# Nanobody design against a DUF211 domain-containing protein

The target is a DUF211 domain-containing protein from Thermoprotei.

Target sequence: MIKRLVLDVLIPIKGPSIVDIAENLSRVKGVNAVNITVKEVDVETQNIIVVIEGENIDFGETRVLIEELGGVIHSVDQVVAGKKIVEVPREIYEEL

Starting nanobody, numbered sequentially along the chain: QVQLQESGGGLVQAGGSLKLSCTASGLTSPVIYMGWFRQIARKKREFVASIRVVLGDTNYLDSVKGRFIISRDDAKNTLYLQMNSLKPEDTAVYYCAAMPLKGDPGDTESYDYWGQGTQVTVSS

Predicted complex (target, then binder):
Amino acid sequence: MIKRLVLDVLIPIKGPSIVDIAENLSRVKGVNAVNITVKEVDVETQNIIVVIEGENIDFGETRVLIEELGGVIHSVDQVVAGKKIVEVPREIYEEL
Amino acid sequence: QVQLQESGGGLVQAGGSLKLSCTASGLTSPVIYMGWFRQIARKKREFVASIRVVLGDTNYLDSVKGRFIISRDDAKNTLYLQMNSLKPEDTAVYYCAAMPLKGDPGDTESYDYWGQGTQVTVSS
């Protein structure tokens, strides 16, 4: 049961906005919240970090919807699955 | 301003065919689904067919499956409904609709944009 996804996504400057992407992702079954943060902006593209939290998130539908909206998932940076969220311990986080 | 414009309705004999068109203009946001709905007087709009714009997935009302074909021309931003083997019970006003935010393709409340409708009348 996926509770959190953290995705590194590339989107074109011309196309759906991060607002469009966030609103659509929030409607995916199992999604409770979406945060999109711009990491880097280039002439033609934006690199964004997409954080999705919820209950039993459908990764397949999430991926498909991002791709429909013109995004390319560069990497899946974090997955939290199970009955509860386990955070990265402070000792490990500070070494990262 | 978003506008959907249906055309191609009319009077046809039972067993005949019609092709409906819907042109879209003024869309500033992506559209996830487009669909056709129909309404017999004083009844709720009934789902007929939908297409997932990018992926091409289609869904049909059971009673029209195999007779109606939904399709889309991306270059012309035009939605079509080919209606074959028409029956008197297919008589209705047909509406084109567009869904900018993900929802259930069979649910009228998931569609934000609607055309004015085109009358299809099938005589026995």

All structures and binding effects described here are computed, and none has been measured.

## The binder's three loops

With the starting nanobody as the baseline, what does P30V/R52D do in CDR1 and CDR2? The pair is predicted to destabilize the complex. It replaces a rigid proline and reverses a charge, but neither design has a reliable placement on the target, so contacts cannot explain the result.

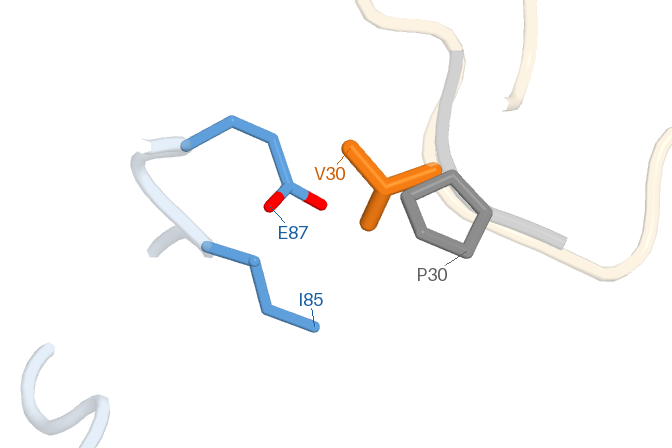
P30V near target I85 and E87, with the old binder laid onto the new pose; close-ups show old side chains in gray, new ones in orange and target residues in blue. The close-ups each come from a single predicted structure, whose polar contacts are dashed; the description keeps to bonds found in a majority of the models.

How does P30H/L101F, which adds aromatic rings to CDR1 and CDR3, compare? The modelled interaction gets weaker. The binding position remains uncertain, and the effects of the two changes cannot be separated.

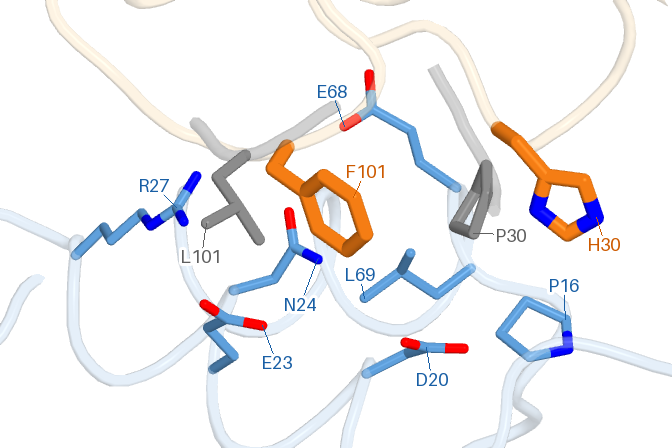
P30H/L101F with target P16, D20, E23, N24, R27, E68 and L69.

What about L101F alone? It is predicted to be damaging. Phenylalanine offers a broader surface than leucine, but there is no dependable pose in which to judge its fit.

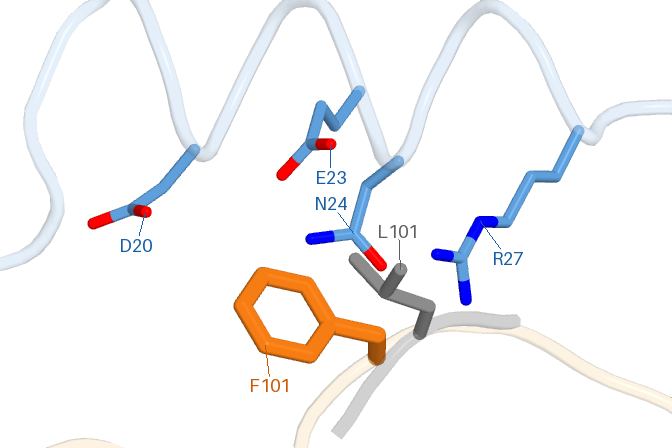
L101F with target D20, E23, N24 and R27.

What follows from V54P in CDR2? The modelled interaction weakens. Proline restricts the backbone, though the unsettled pose leaves the cause unknown.

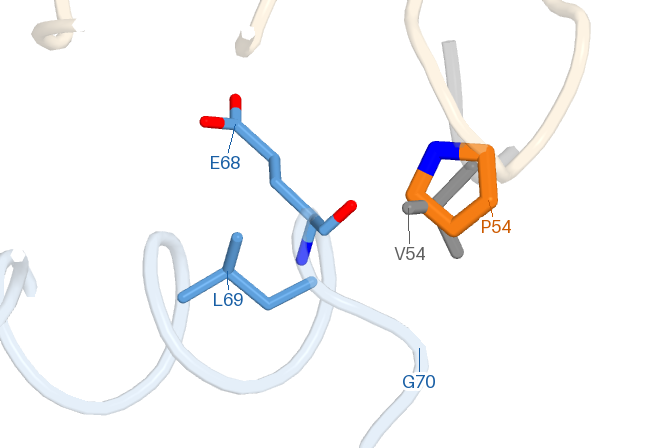
V54P near target E68, L69 and G70, with the old binder laid onto the new pose.

How does R52H fare in the same loop? It is predicted to destabilize the complex. Histidine is shorter than arginine and mostly neutral, but no trustworthy contacts link this to the outcome.

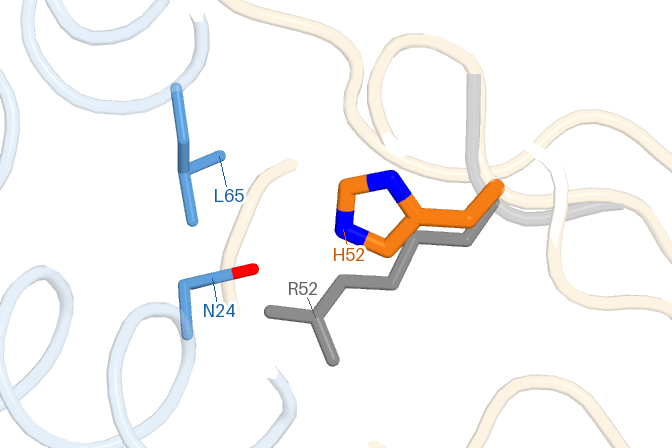
R52H near target N24 and L65, with the old binder laid onto the new pose.

What is the effect of L55F, also in CDR2? The larger side chain is predicted to be damaging. The binder still has no clear placement, so the reason stays open.

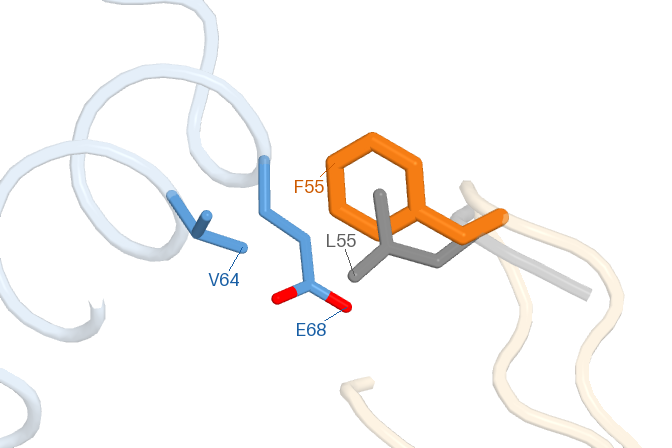
L55F with target V64 and E68.

## CDR3 and CDR1

What happens with P100Y in CDR3? It is predicted to be tolerated, with about the same result as the baseline. The pose is still unresolved, and the change is not kept.

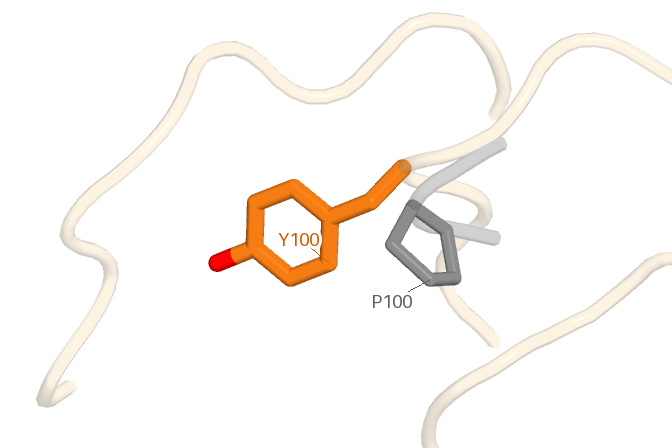
P100Y, with no target residue close enough to be drawn.

How does I32F in CDR1 compare? The modelled interaction gets weaker. A ring replaces a branched chain, again without reliable contacts to interpret.

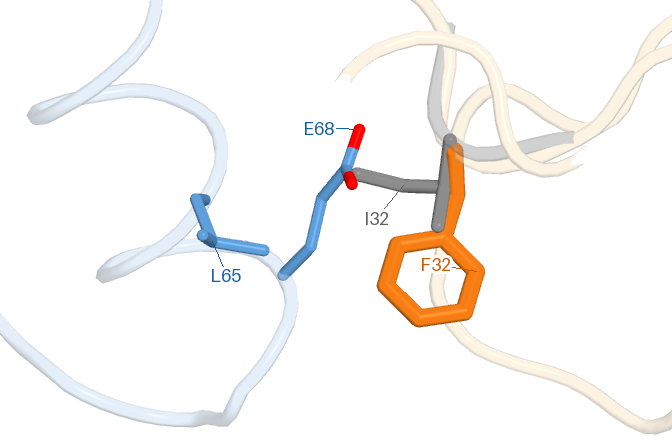
I32F near target L65 and E68, with the old binder laid onto the new pose.

What does K102I do in CDR3? It is predicted to stabilize the complex, and this candidate becomes the baseline. A credible pose now appears, in which binder I102 rests against target L65 and forms backbone hydrogen bonds with target N24 and R27. Isoleucine probably suits the nonpolar leucine better than lysine, whose charge is costly to bury and may be repelled by R27.

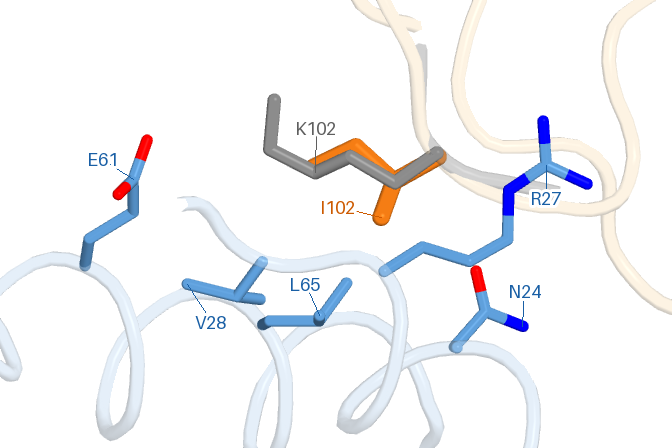
K102I with target N24, R27, V28, E61 and L65.

What comes of adding S29L in CDR1? It is predicted to be tolerated, leaving the interaction about level, and is not carried forward. Serine and leucine both merely graze target D20, which suggests a peripheral position. Binder R52 gains a salt bridge to target E61, with no net predicted benefit.

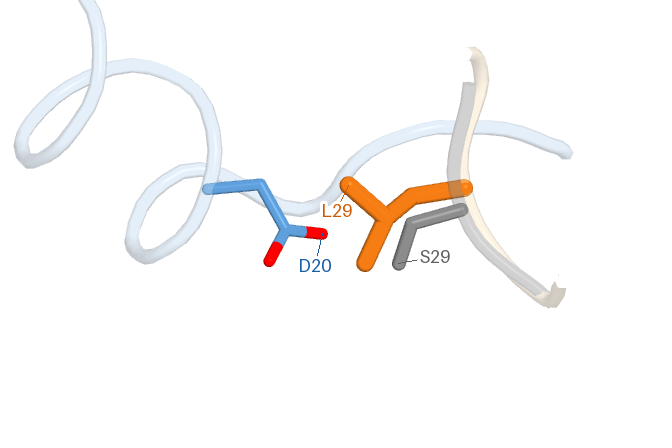
S29L with target D20.

## CDR2 and its neighbouring loops

How does the complex respond to R52Q in CDR2? The change is predicted to be severely damaging. In the baseline, binder R52 lies against target E68 and forms a salt bridge with it; with glutamine, there is no longer a reliable pose. Glutamine can make hydrogen bonds but is shorter and uncharged, so arginine's charge and reach probably help anchor the binder.

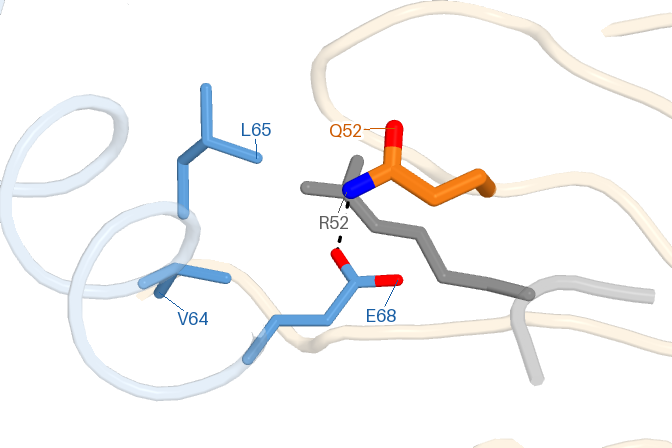
R52Q with target V64, L65 and E68.

What about I32T/L101H, in CDR1 and CDR3? The modelled interaction gets much weaker, and the pose becomes uncertain. In the baseline, binder I32 only brushes target N24, L65, E68 and L69, while binder L101 sits against target E23 and R27. Both replacements are more polar and may bury less favorably, but either could be responsible.

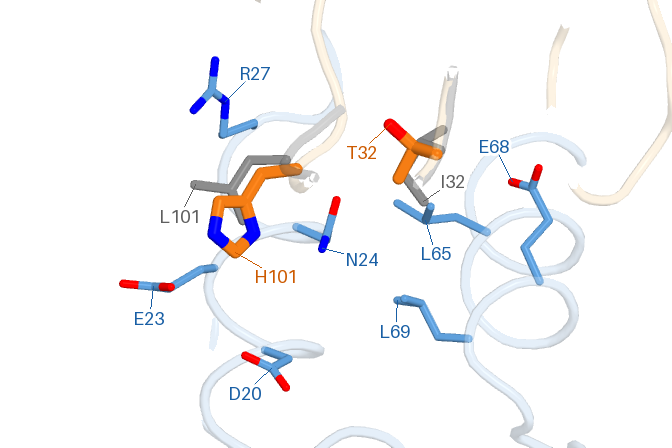
I32T/L101H laid onto the earlier design's pose, with target D20, E23, N24, R27, L65, E68 and L69.

What does L101F do in the design carrying I102? It is predicted to be advantageous and joins the baseline. Where leucine met target E23 and R27, the ring also covers D20 and N24. These residues are polar, but their carbon atoms offer a surface on which a flat ring can lie.

Elsewhere, binder I32 settles against target L65 and binder R52 gains a salt bridge to target E61. Binder L55 loses its packing with target E68, and binder I102 loses its backbone hydrogen bond to target R27. Since L101F was predicted to be damaging in the starting nanobody, its benefit seems to depend on I102, perhaps because that residue positions the loop.

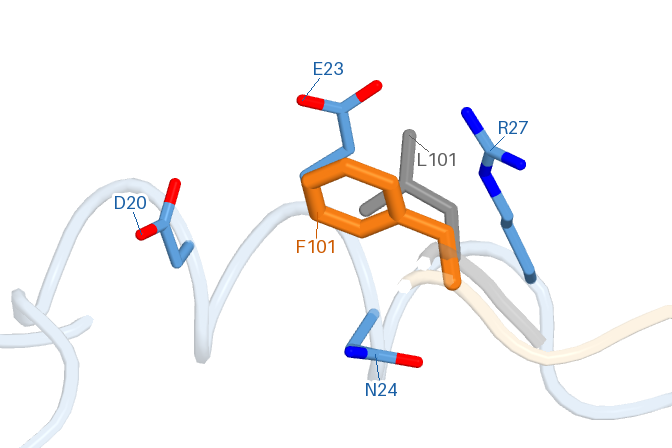
L101F in the I102 background, with target D20, E23, N24 and R27.

How does V54H/P100V, in CDR2 and CDR3, fare? The modelled interaction gets stronger, and both changes enter the baseline. Binder H54 leans on target E68 as valine did, and binder V100 retains proline's backbone hydrogen bond to target N24. The contact gained is elsewhere, between binder I32 and target E68. Histidine may suit an acidic neighbour, and removing proline may let CDR3 adjust, but neither change can be credited alone.

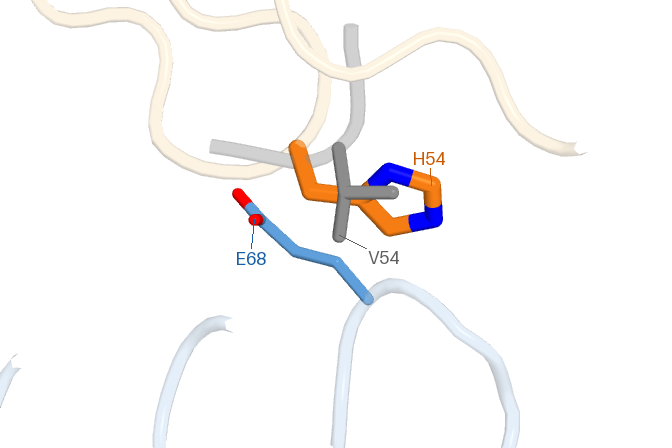
V54H with target E68.

## Along the target's helices

What results from I32L/F101L, with leucine in both CDR1 and CDR3? The pair is predicted to destabilize the complex and is discarded. Binder L32 keeps isoleucine's contacts with target L65 and E68, whereas binder L101 retains target E23 and R27 but gives up D20 and N24. Losing the ring is a plausible cause, consistent with the earlier comparison in the I102 background, though I32L may contribute.

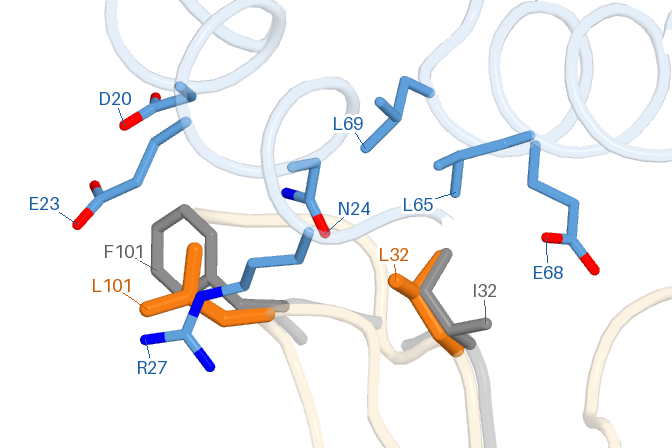
I32L/F101L with target D20, E23, N24, R27, L65, E68 and L69.

What is the effect of I102H in CDR3? The modelled interaction gets weaker, so isoleucine stays. Histidine keeps the backbone hydrogen bond to target N24 and the contact with L65. It also reaches target V28 and E61, hydrogen bonding to the latter. However, it no longer lies against target R27, while binder I32 loses target E68 and binder F101 loses target N24. The polar ring may shift the binder enough that its new contacts fail to compensate.

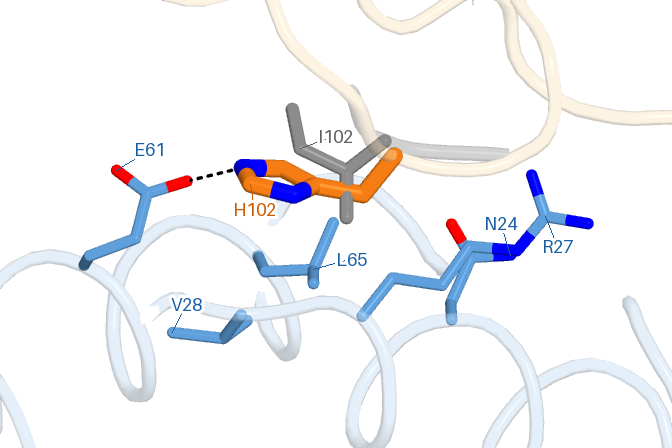
I102H with target N24, R27, V28, E61 and L65.

What does I32V/R52Y do in CDR1 and CDR2? It is predicted to destabilize the complex greatly, and no dependable pose remains. In the baseline, binder I32 presses on target L65 and E68, and binder R52 forms salt bridges with target E61 and E68. Valine is smaller than isoleucine, and tyrosine lacks arginine's charge. The R52Q result makes the lost arginine a likely cause, although this candidate does not isolate it.

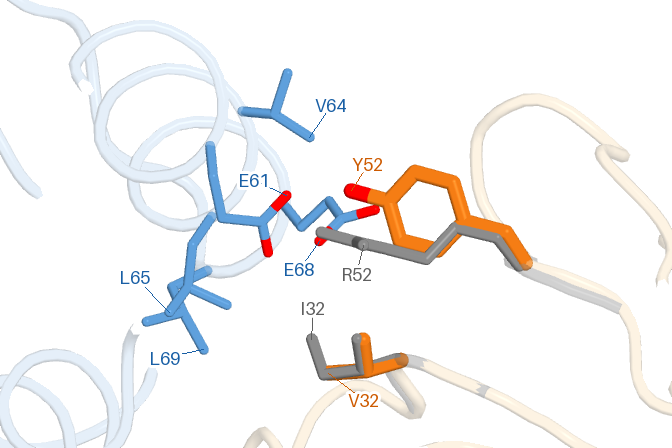
I32V/R52Y laid onto the earlier design's pose, with target E61, V64, L65, E68 and L69.

## What the target wants from a binder

The best design carries V54H/P100V/F101L's counterpart L101F and K102I, that is, V54H/P100V/L101F/K102I in full. Its modelled interaction is far stronger than the starting nanobody's, and its predicted interface is moderately confident.

Final sequence: QVQLQESGGGLVQAGGSLKLSCTASGLTSPVIYMGWFRQIARKKREFVASIRVHLGDTNYLDSVKGRFIISRDDAKNTLYLQMNSLKPEDTAVYYCAAMVFIGDPGDTESYDYWGQGTQVTVSS

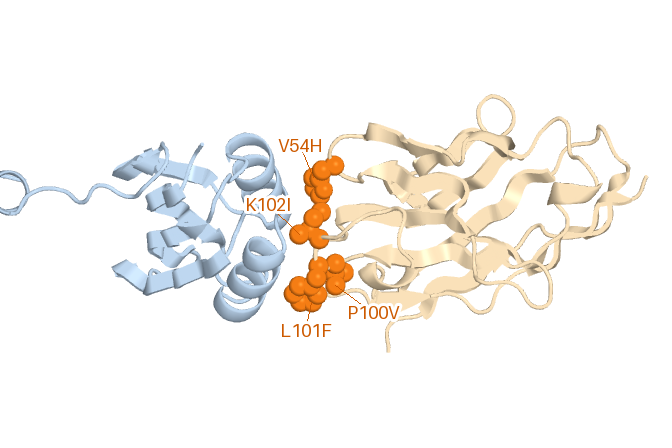
The whole final complex, with the target pale blue, the binder pale orange and side chains that differ from the start as orange spheres.

The predictions favor a binder that spans two helical stretches of the target, D20 to R27 and E61 to L69. In CDR3, they favor a branched, nonpolar isoleucine at 102, against target R27 and L65. With that in place, they prefer phenylalanine at 101, spread across target D20, E23, N24 and R27. Binder positions 100 and 102 add backbone hydrogen bonds to target N24.

In CDR2, the predictions favor a long, positive arginine at 52, paired with target E61 and E68. Binder H54 lies against target E68, though its benefit is seen only together with V100, and binder L55 meets target V64. In CDR1, nonpolar side chains complete the interface, with P30 against target P16 and L69, and I32 against target L65 and E68. Enlarging binder S29 to leucine brings no predicted gain.

The predictions argue against replacing R52 and against lysine or histidine at 102. Every candidate altering P30 or I32 is also predicted to be weaker, although most of these include a second change. Throughout, the predictions favor a good fit across the whole interface over an added salt bridge or hydrogen bond alone.